# A nanobody against an RsmG family methyltransferase

A protein surface where strand meets helix poses two chemical problems at once: exposed backbone groups need hydrogen-bond partners, while the hydrophobic side chains beside them need cover from water. Here that surface belongs to the RsmG family class I SAM-dependent methyltransferase of Mycoplasmopsis cynos, possibly a single domain of it, and the binder is a nanobody. Nothing here is measured; every structure and outcome is a computed prediction.

Target sequence: MEKYSKKYELQRLCNENNWDFSLFQKYFDLIEEKNKVMNLTGFSGERLWEEGIFESLIFMLKITENQENKIILDIGAGAGFPSIPYALTRPRNKLVIYEPIQKRVNFLNLVVMNLI

Starting nanobody: QVQLQESGGGLVQAGGSLRLSCAASGRTFFIAAMGWFRQAPGKEREFVAAISSVGGITKYVDSVKGRFTISRDNSKNTVYLEMNSLKPEDTAVYYCGAYVILNPGRLGRLVPGYWGQGTQVTVSS

Computed backbone of the complex, before any changes:
Amino acid sequence: MEKYSKKYELQRLCNENNWDFSLFQKYFDLIEEKNKVMNLTGFSGERLWEEGIFESLIFMLKITENQENKIILDIGAGAGFPSIPYALTRPRNKLVIYEPIQKRVNFLNLVVMNLI
Amino acid sequence: QVQLQESGGGLVQAGGSLRLSCAASGRTFFIAAMGWFRQAPGKEREFVAAISSVGGITKYVDSVKGRFTISRDNSKNTVYLEMNSLKPEDTAVYYCGAYVILNPGRLGRLVPGYWGQGTQVTVSS
């Protein structure tokens, strides 16, 4: 029996909800790559899957439960937590993303242009 | 991707008015900050006006203050530039641009990530 992991649990959620898990994998890979040359996040490996990506998605799903066409403002998005994991699900709610650090803005634009 | 389409350009007499529109399509669950830029023949593209995603924060280049008004209708994913008291020096191709990820301290100073194809404005004397 393989140990349960949050990456595996995210794969199951994607299957259940018709989300594309490969977008989450590519996002993870981009964070790991860019984190080598800039300080995007203190998370790596399994902690990045769990505390960065999975927890961000669950948080956003919780606060948007039974909400449609609302505007969600994410100030200080950093590496994209919590809004990018949610955006990868193609949500019905609207997102406004502000980030004051230009290098992080550039990273987030790369993510949006390639994955979303 | 985000796609932007400008409209509303044309030929107008000095002192006249035009209203430009920029419709956004594609990844519509982002509400982007938006800007207008213009490029006169033989010159570099220059900033004209910008508006924040929410909150109605606007910025203008000095030469258009009091004459141009930027506004947006998020229900239509459209930004507008109302241009009044037009002068021959306003003649240019006008482009709209989108900042999907906004650095709020640099509104009007950043190059947008997405551009429209432009609409010609010609102001005759």

Numbering runs sequentially along each chain and follows no antibody scheme. Substitutions are always in the binder, and each round is compared with the incumbent, the best design so far.

## CDR3 along the target's strand

Round 1. The predicted affinity conferred by P104->E/R106->Q trails that of the incumbent. In CDR3, P104 lies against target Y98, while R106 grazes target Q102. The variant has no reliable pose. Trading a rigid ring for a carboxylate may spoil the aromatic contact, but the two changes cannot be separated.

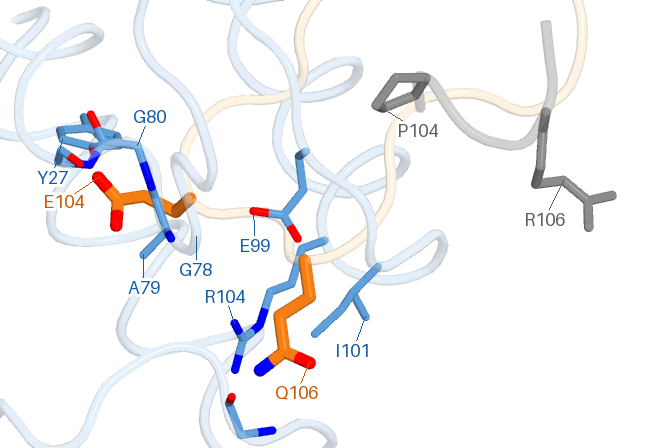
P104->E/R106->Q, overlaid on the incumbent's pose near target E99, I101 and R104, with old side chains gray, new ones orange and target residues blue. Dashes in these pictures mark polar contacts in a single prediction; some don't hold up in repeat predictions, and the text doesn't count them.

Round 2. V54->L/N103->R may render the binder less potent at binding the target. V54 in CDR2 brushes target I71, V96 and Y98; N103 in CDR3 hydrogen-bonds to target Q102 and the backbone of target P100. Both replacements are larger and could crowd the site, though no dependable pose emerges to show this.

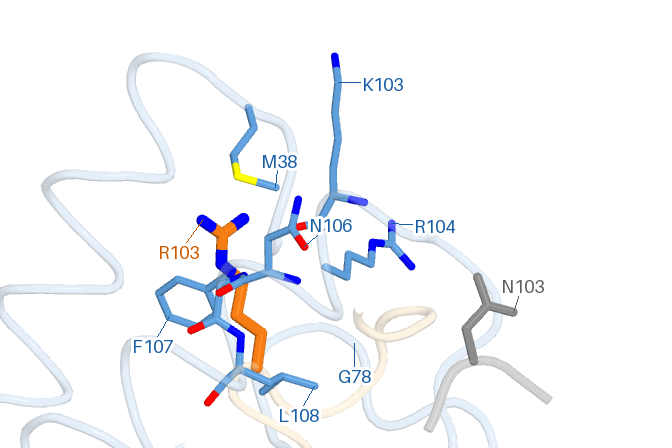
N103->R, overlaid on the incumbent's pose near target K103, R104 and F107.

Round 3. Our model suggests that I101->V enhances recognition of the target. Valine keeps isoleucine's contacts with target I97, V105, L108 and N109 and adds a backbone hydrogen bond to N109. Binder V54 gains one to target Y98, although CDR1 loses some contacts. One carbon fewer may let CDR3 settle closer. V101 is carried forward.

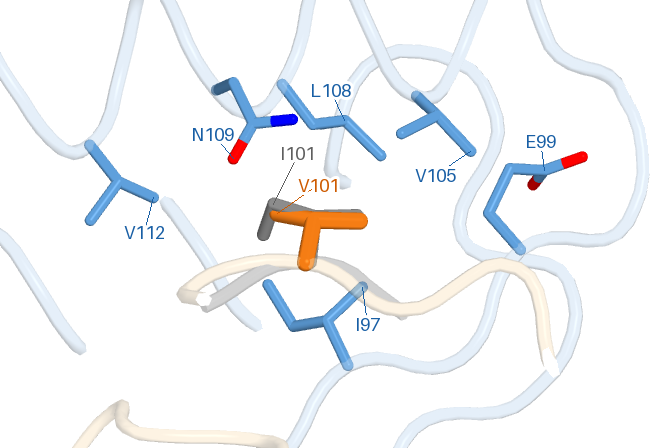
I101->V with target I97, V105, L108 and N109.

Round 4. For mutant V54->P/L102->H, predicted binding is sharply diminished. Both original residues make backbone hydrogen bonds: V54 to target Y98, and L102 in CDR3 to target I97 and E99. Proline lacks an amide hydrogen, and histidine brings polarity beside Y98. Either could explain why no convincing pose is found.

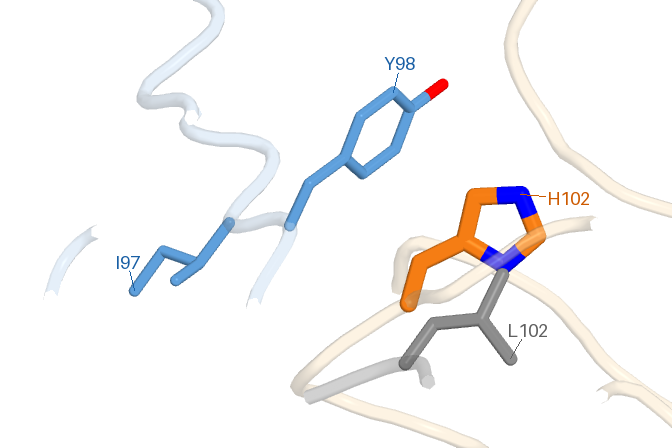
L102->H with target I97 and Y98.

## CDR1 and the strand contacts

Round 5. The computed affinity conferred by F30->W/A32->N falls far below the incumbent's. In CDR1, F30 rests on target V112 and I116, while A32 skims target V96, I97 and Y98. Extra bulk or a buried amide may be costly, but the variant's placement is too uncertain to tell.

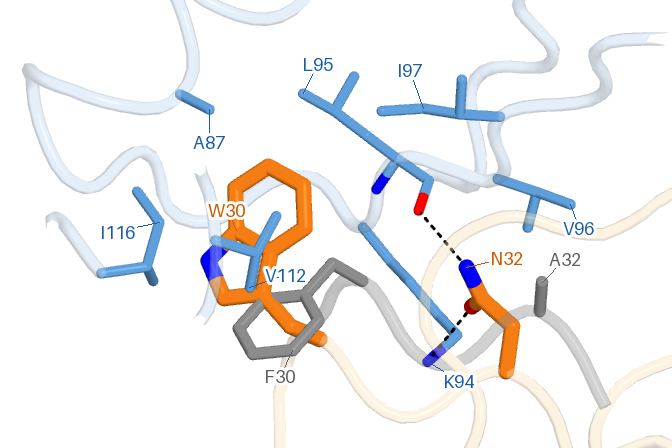
F30->W/A32->N with target L95, V96, I97, V112 and I116.

Round 6. L102->V may make the binder more potent at binding the target. Valine preserves the backbone pairing with target I97 and E99 and the contact with Y98. Binder F30 and V54 gain packing, while R106 loses a hydrogen bond to target Q102. Valine's preference for extended backbone plausibly steadies the pairing. V102 joins the incumbent.

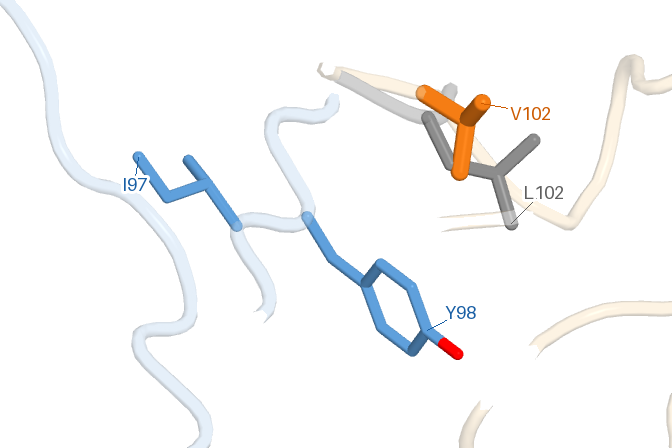
L102->V with target I97 and Y98.

Round 7. Our model suggests that F30->W/L110->I hinders recognition of the target. Tryptophan touches the same target residues as phenylalanine: A87, L95, I97, V112 and I116. Position 110 in CDR3 loses its faint contact with target Q102, and binder V54 stops packing against target Y98. The larger ring finds no new partner, though neither substitution is isolated.

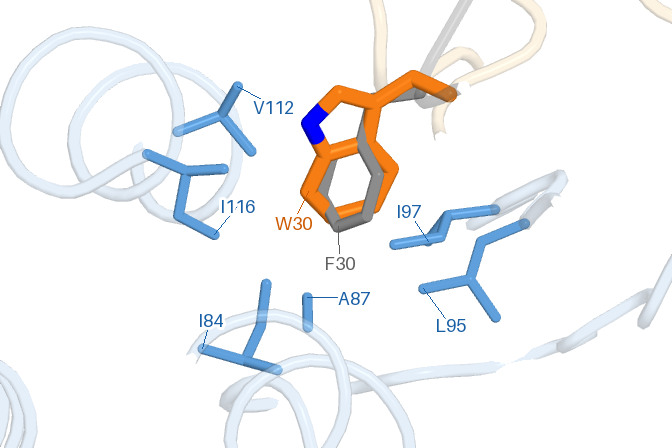
F30->W with target A87, L95, I97, V112 and I116.

Round 8. For mutant S53->E/V102->H, modelled binding is greatly diminished. S53 in CDR2 lightly touches target K94, V96 and Y98, and V102 pairs with the strand. No trustworthy pose results. Histidine at 102 now features in two large setbacks, which makes it suspect, although it never appears alone.

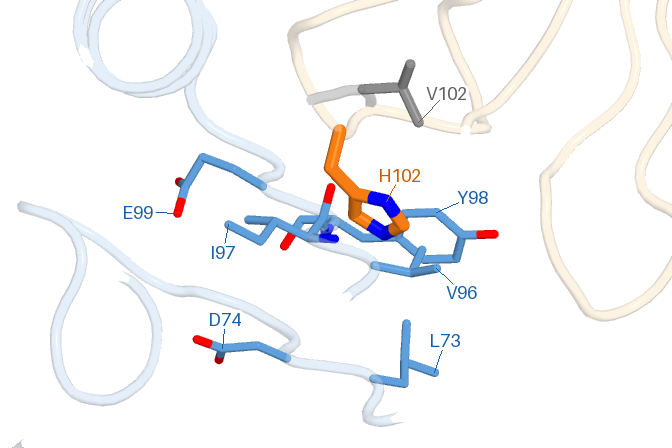
V102->H, overlaid on the incumbent's pose near target I97, Y98 and E99.

Round 9. The predicted affinity conferred by F29->L/S53->N roughly equals the incumbent's. Position 29 in CDR1 exchanges target I116 for R92 and K94 but keeps its backbone pairing with L95. N53 settles against target V96. The preserved pairing may matter more than the side-chain exchange. The incumbent stays.

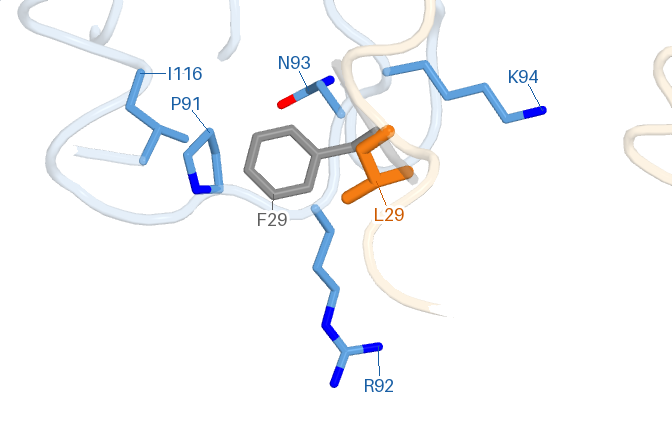
F29->L with target R92, K94 and I116.

Round 10. F29->M/L110->Q may render the binder more potent at binding the target. M29 also keeps the pairing with target L95 while giving up I116. Q110 brushes target Q102, V105 and N109, and binder R27 gains packing against target R90. Glutamine may suit this partly polar edge, but the credit cannot be divided. Both are kept.

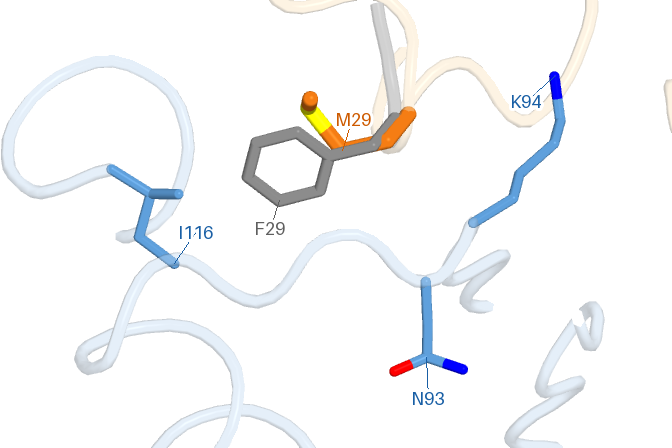
F29->M with target N93, K94 and I116.

Round 11. Our model suggests that F30->Y has little effect on recognition of the target. The ring still covers target L95, V112 and I116, losing A87. The added hydroxyl finds no hydrogen-bond partner on the target, so F30 remains.

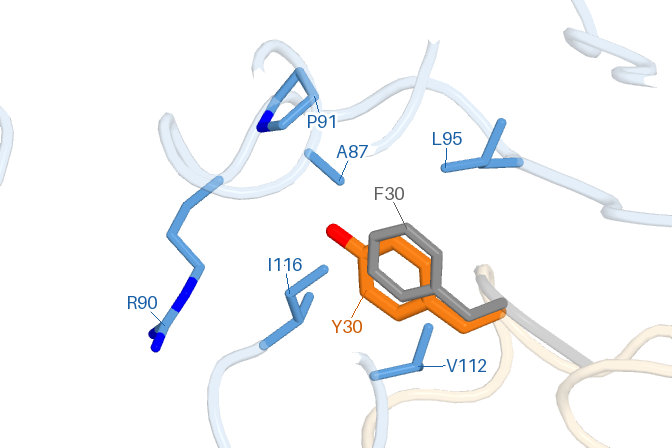
F30->Y with target A87, L95, V112 and I116.

## CDR3 and the helical face

Round 12. For mutant G108->E/Y114->W, predicted binding is enhanced. Position 108 makes no lasting target contact before or after. W114, like the tyrosine, lies against target M113, and binder Q110 gains a hydrogen bond to target Q102. The broader indole may cover methionine better, though E108 could act indirectly. Both are carried forward.

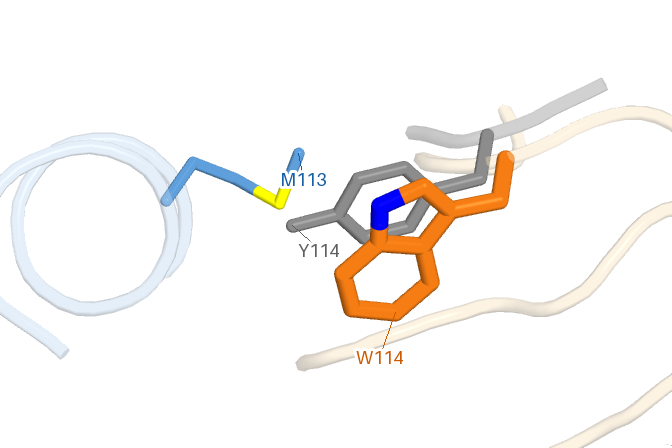
Y114->W with target M113.

Round 13. The computed affinity conferred by S52->T/P104->G trails the incumbent's by a wide margin. T52 in CDR2 packs against target Y98, which serine only grazed, but G104 abandons that ring. Binder V54 loses target L73 and Y98, and Q110 loses its hydrogen bond. Removing proline probably costs both packing and loop rigidity, consistent with round 1.

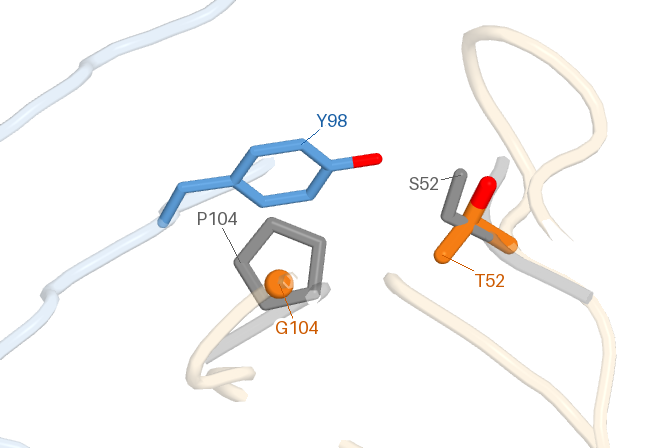
S52->T/P104->G with target Y98.

Round 14. V101->Q/Q110->W may render the binder far less potent at binding the target. V101 sits among target I97, V105 and L108, an awkward home for an amide, and tryptophan replaces the glutamine bonded to target Q102. Without a credible pose, both remain possible causes.

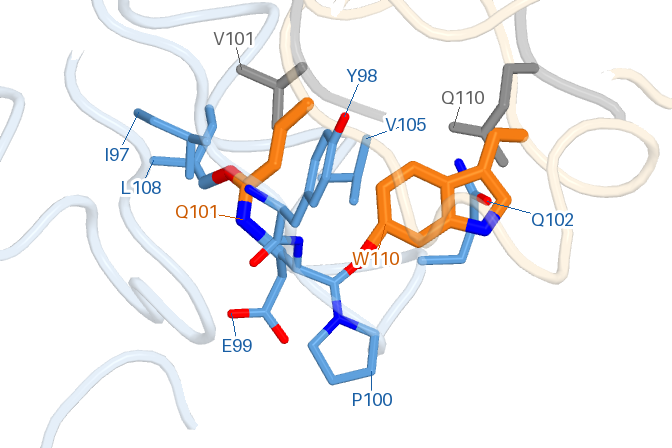
V101->Q/Q110->W with target I97, Q102, V105 and L108.

Round 15. Our model suggests that N103->R strongly hinders recognition of the target. Arginine retains asparagine's packing and hydrogen bond with target P100 and also reaches V105, while binder Q110 loses its bond to target Q102. The contacts hardly explain so large a drop; a bulky charge may be poorly accommodated. This substitution alone could account for round 2.

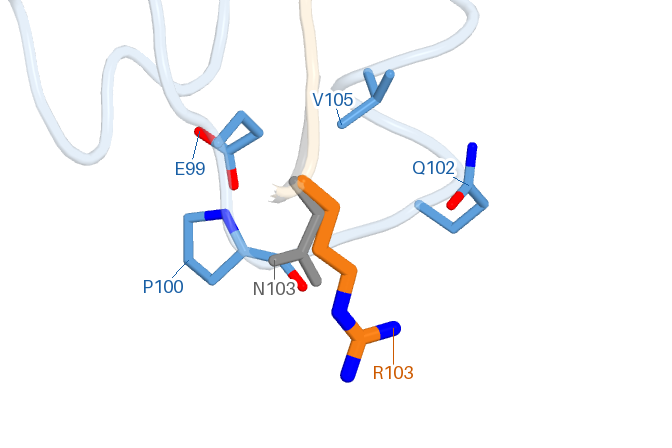
N103->R with target E99, P100, Q102 and V105.

Round 16. For mutant I57->G/V100->P, modelled binding is enhanced. Position 57 in CDR2 has no steady target contact either way. Binder P100 keeps valine's contacts with target V112 and M113 and adds N109, against which binder V101 no longer packs. In CDR1, T28 hydrogen-bonds to target K94, and M29 gains target A87 and R90. Proline may preorganize CDR3, although G57 could contribute. Both are adopted.

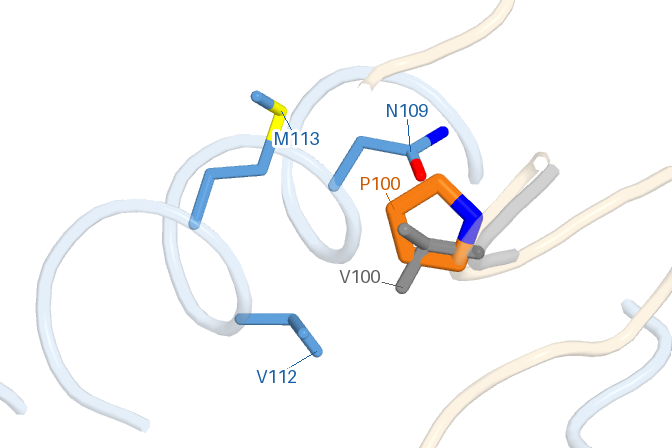
V100->P with target N109, V112 and M113.

## Around target Y98

Round 17. The predicted affinity conferred by A32->G trails that of the incumbent. Alanine's methyl group presses against target Y98, whereas glycine only skims it. Binder T28, M29 and V54 each lose a contact too. That methyl probably fills a small gap and helps hold CDR1 in place.

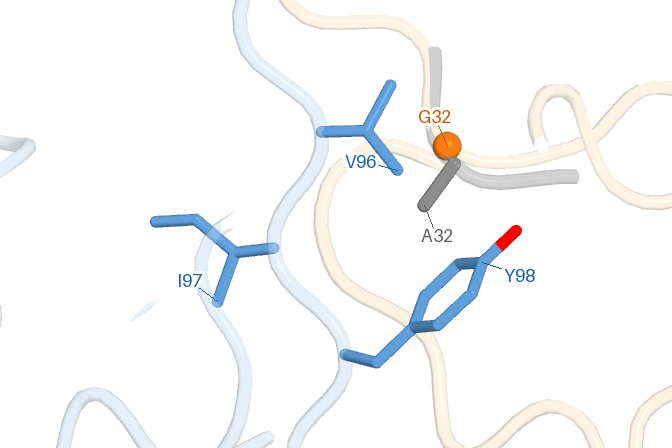
A32->G with target V96, I97 and Y98.

Round 18. S52->M may leave the binder about equally potent at binding the target. Methionine packs against target Y98 where serine made only glancing contact. Its flexibility may offset that gain, and S52 stays.

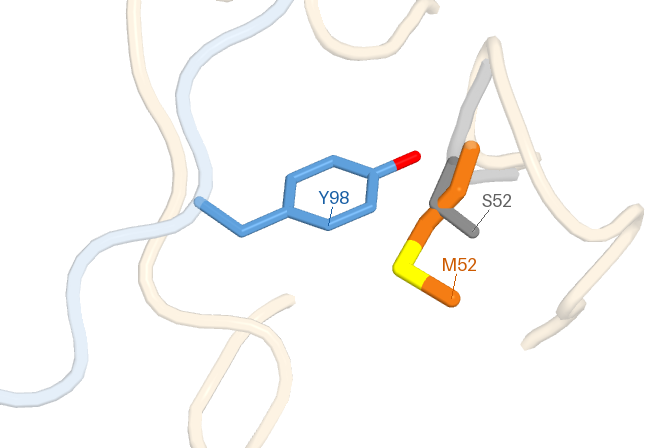
S52->M with target Y98.

## What this target wants

The best design comes from round 16 and carries F29->M/I57->G/V100->P/I101->V/L102->V/G108->E/L110->Q/Y114->W. It is predicted to bind far better than the starting nanobody, with a confidently modelled interface.

Final nanobody: QVQLQESGGGLVQAGGSLRLSCAASGRTMFIAAMGWFRQAPGKEREFVAAISSVGGGTKYVDSVKGRFTISRDNSKNTVYLEMNSLKPEDTAVYYCGAYPVVNPGRLERQVPGWWGQGTQVTVSS

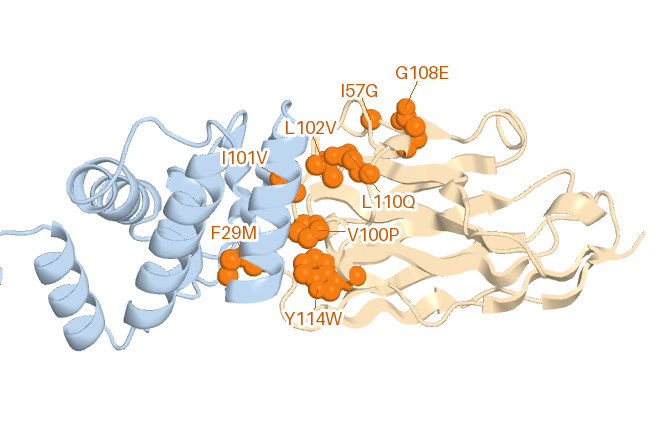
The final complex, with the target pale blue, the binder pale orange and side chains that differ from the start as orange spheres.

The predictions favor a binder that pairs its backbone with the target's strand at two places: position 29 with target L95, and 102 with target I97 and E99. Position 29 accepts several hydrophobic side chains. Compact valine is preferred at both 101 and 102, the best-isolated gains.

Around this pairing, the predictions favor hydrophobic cover. Binder F30 sits among target A87, L95, I97, V112 and I116, with tyrosine tolerated. Binder A32, V54, V102 and P104 surround target Y98. Binder P100 and W114 cover target V112 and M113, although each arrived with a second substitution. At the polar rim, binder N103 bonds to target P100, and T28 to target K94.

The clearest things to avoid are arginine at 103 and glycine at 32. Paired substitutions also argue, less directly, against tryptophan at 30, glutamine at 101, histidine at 102 and removing proline from 104. Extra packing from 52 brings no predicted benefit.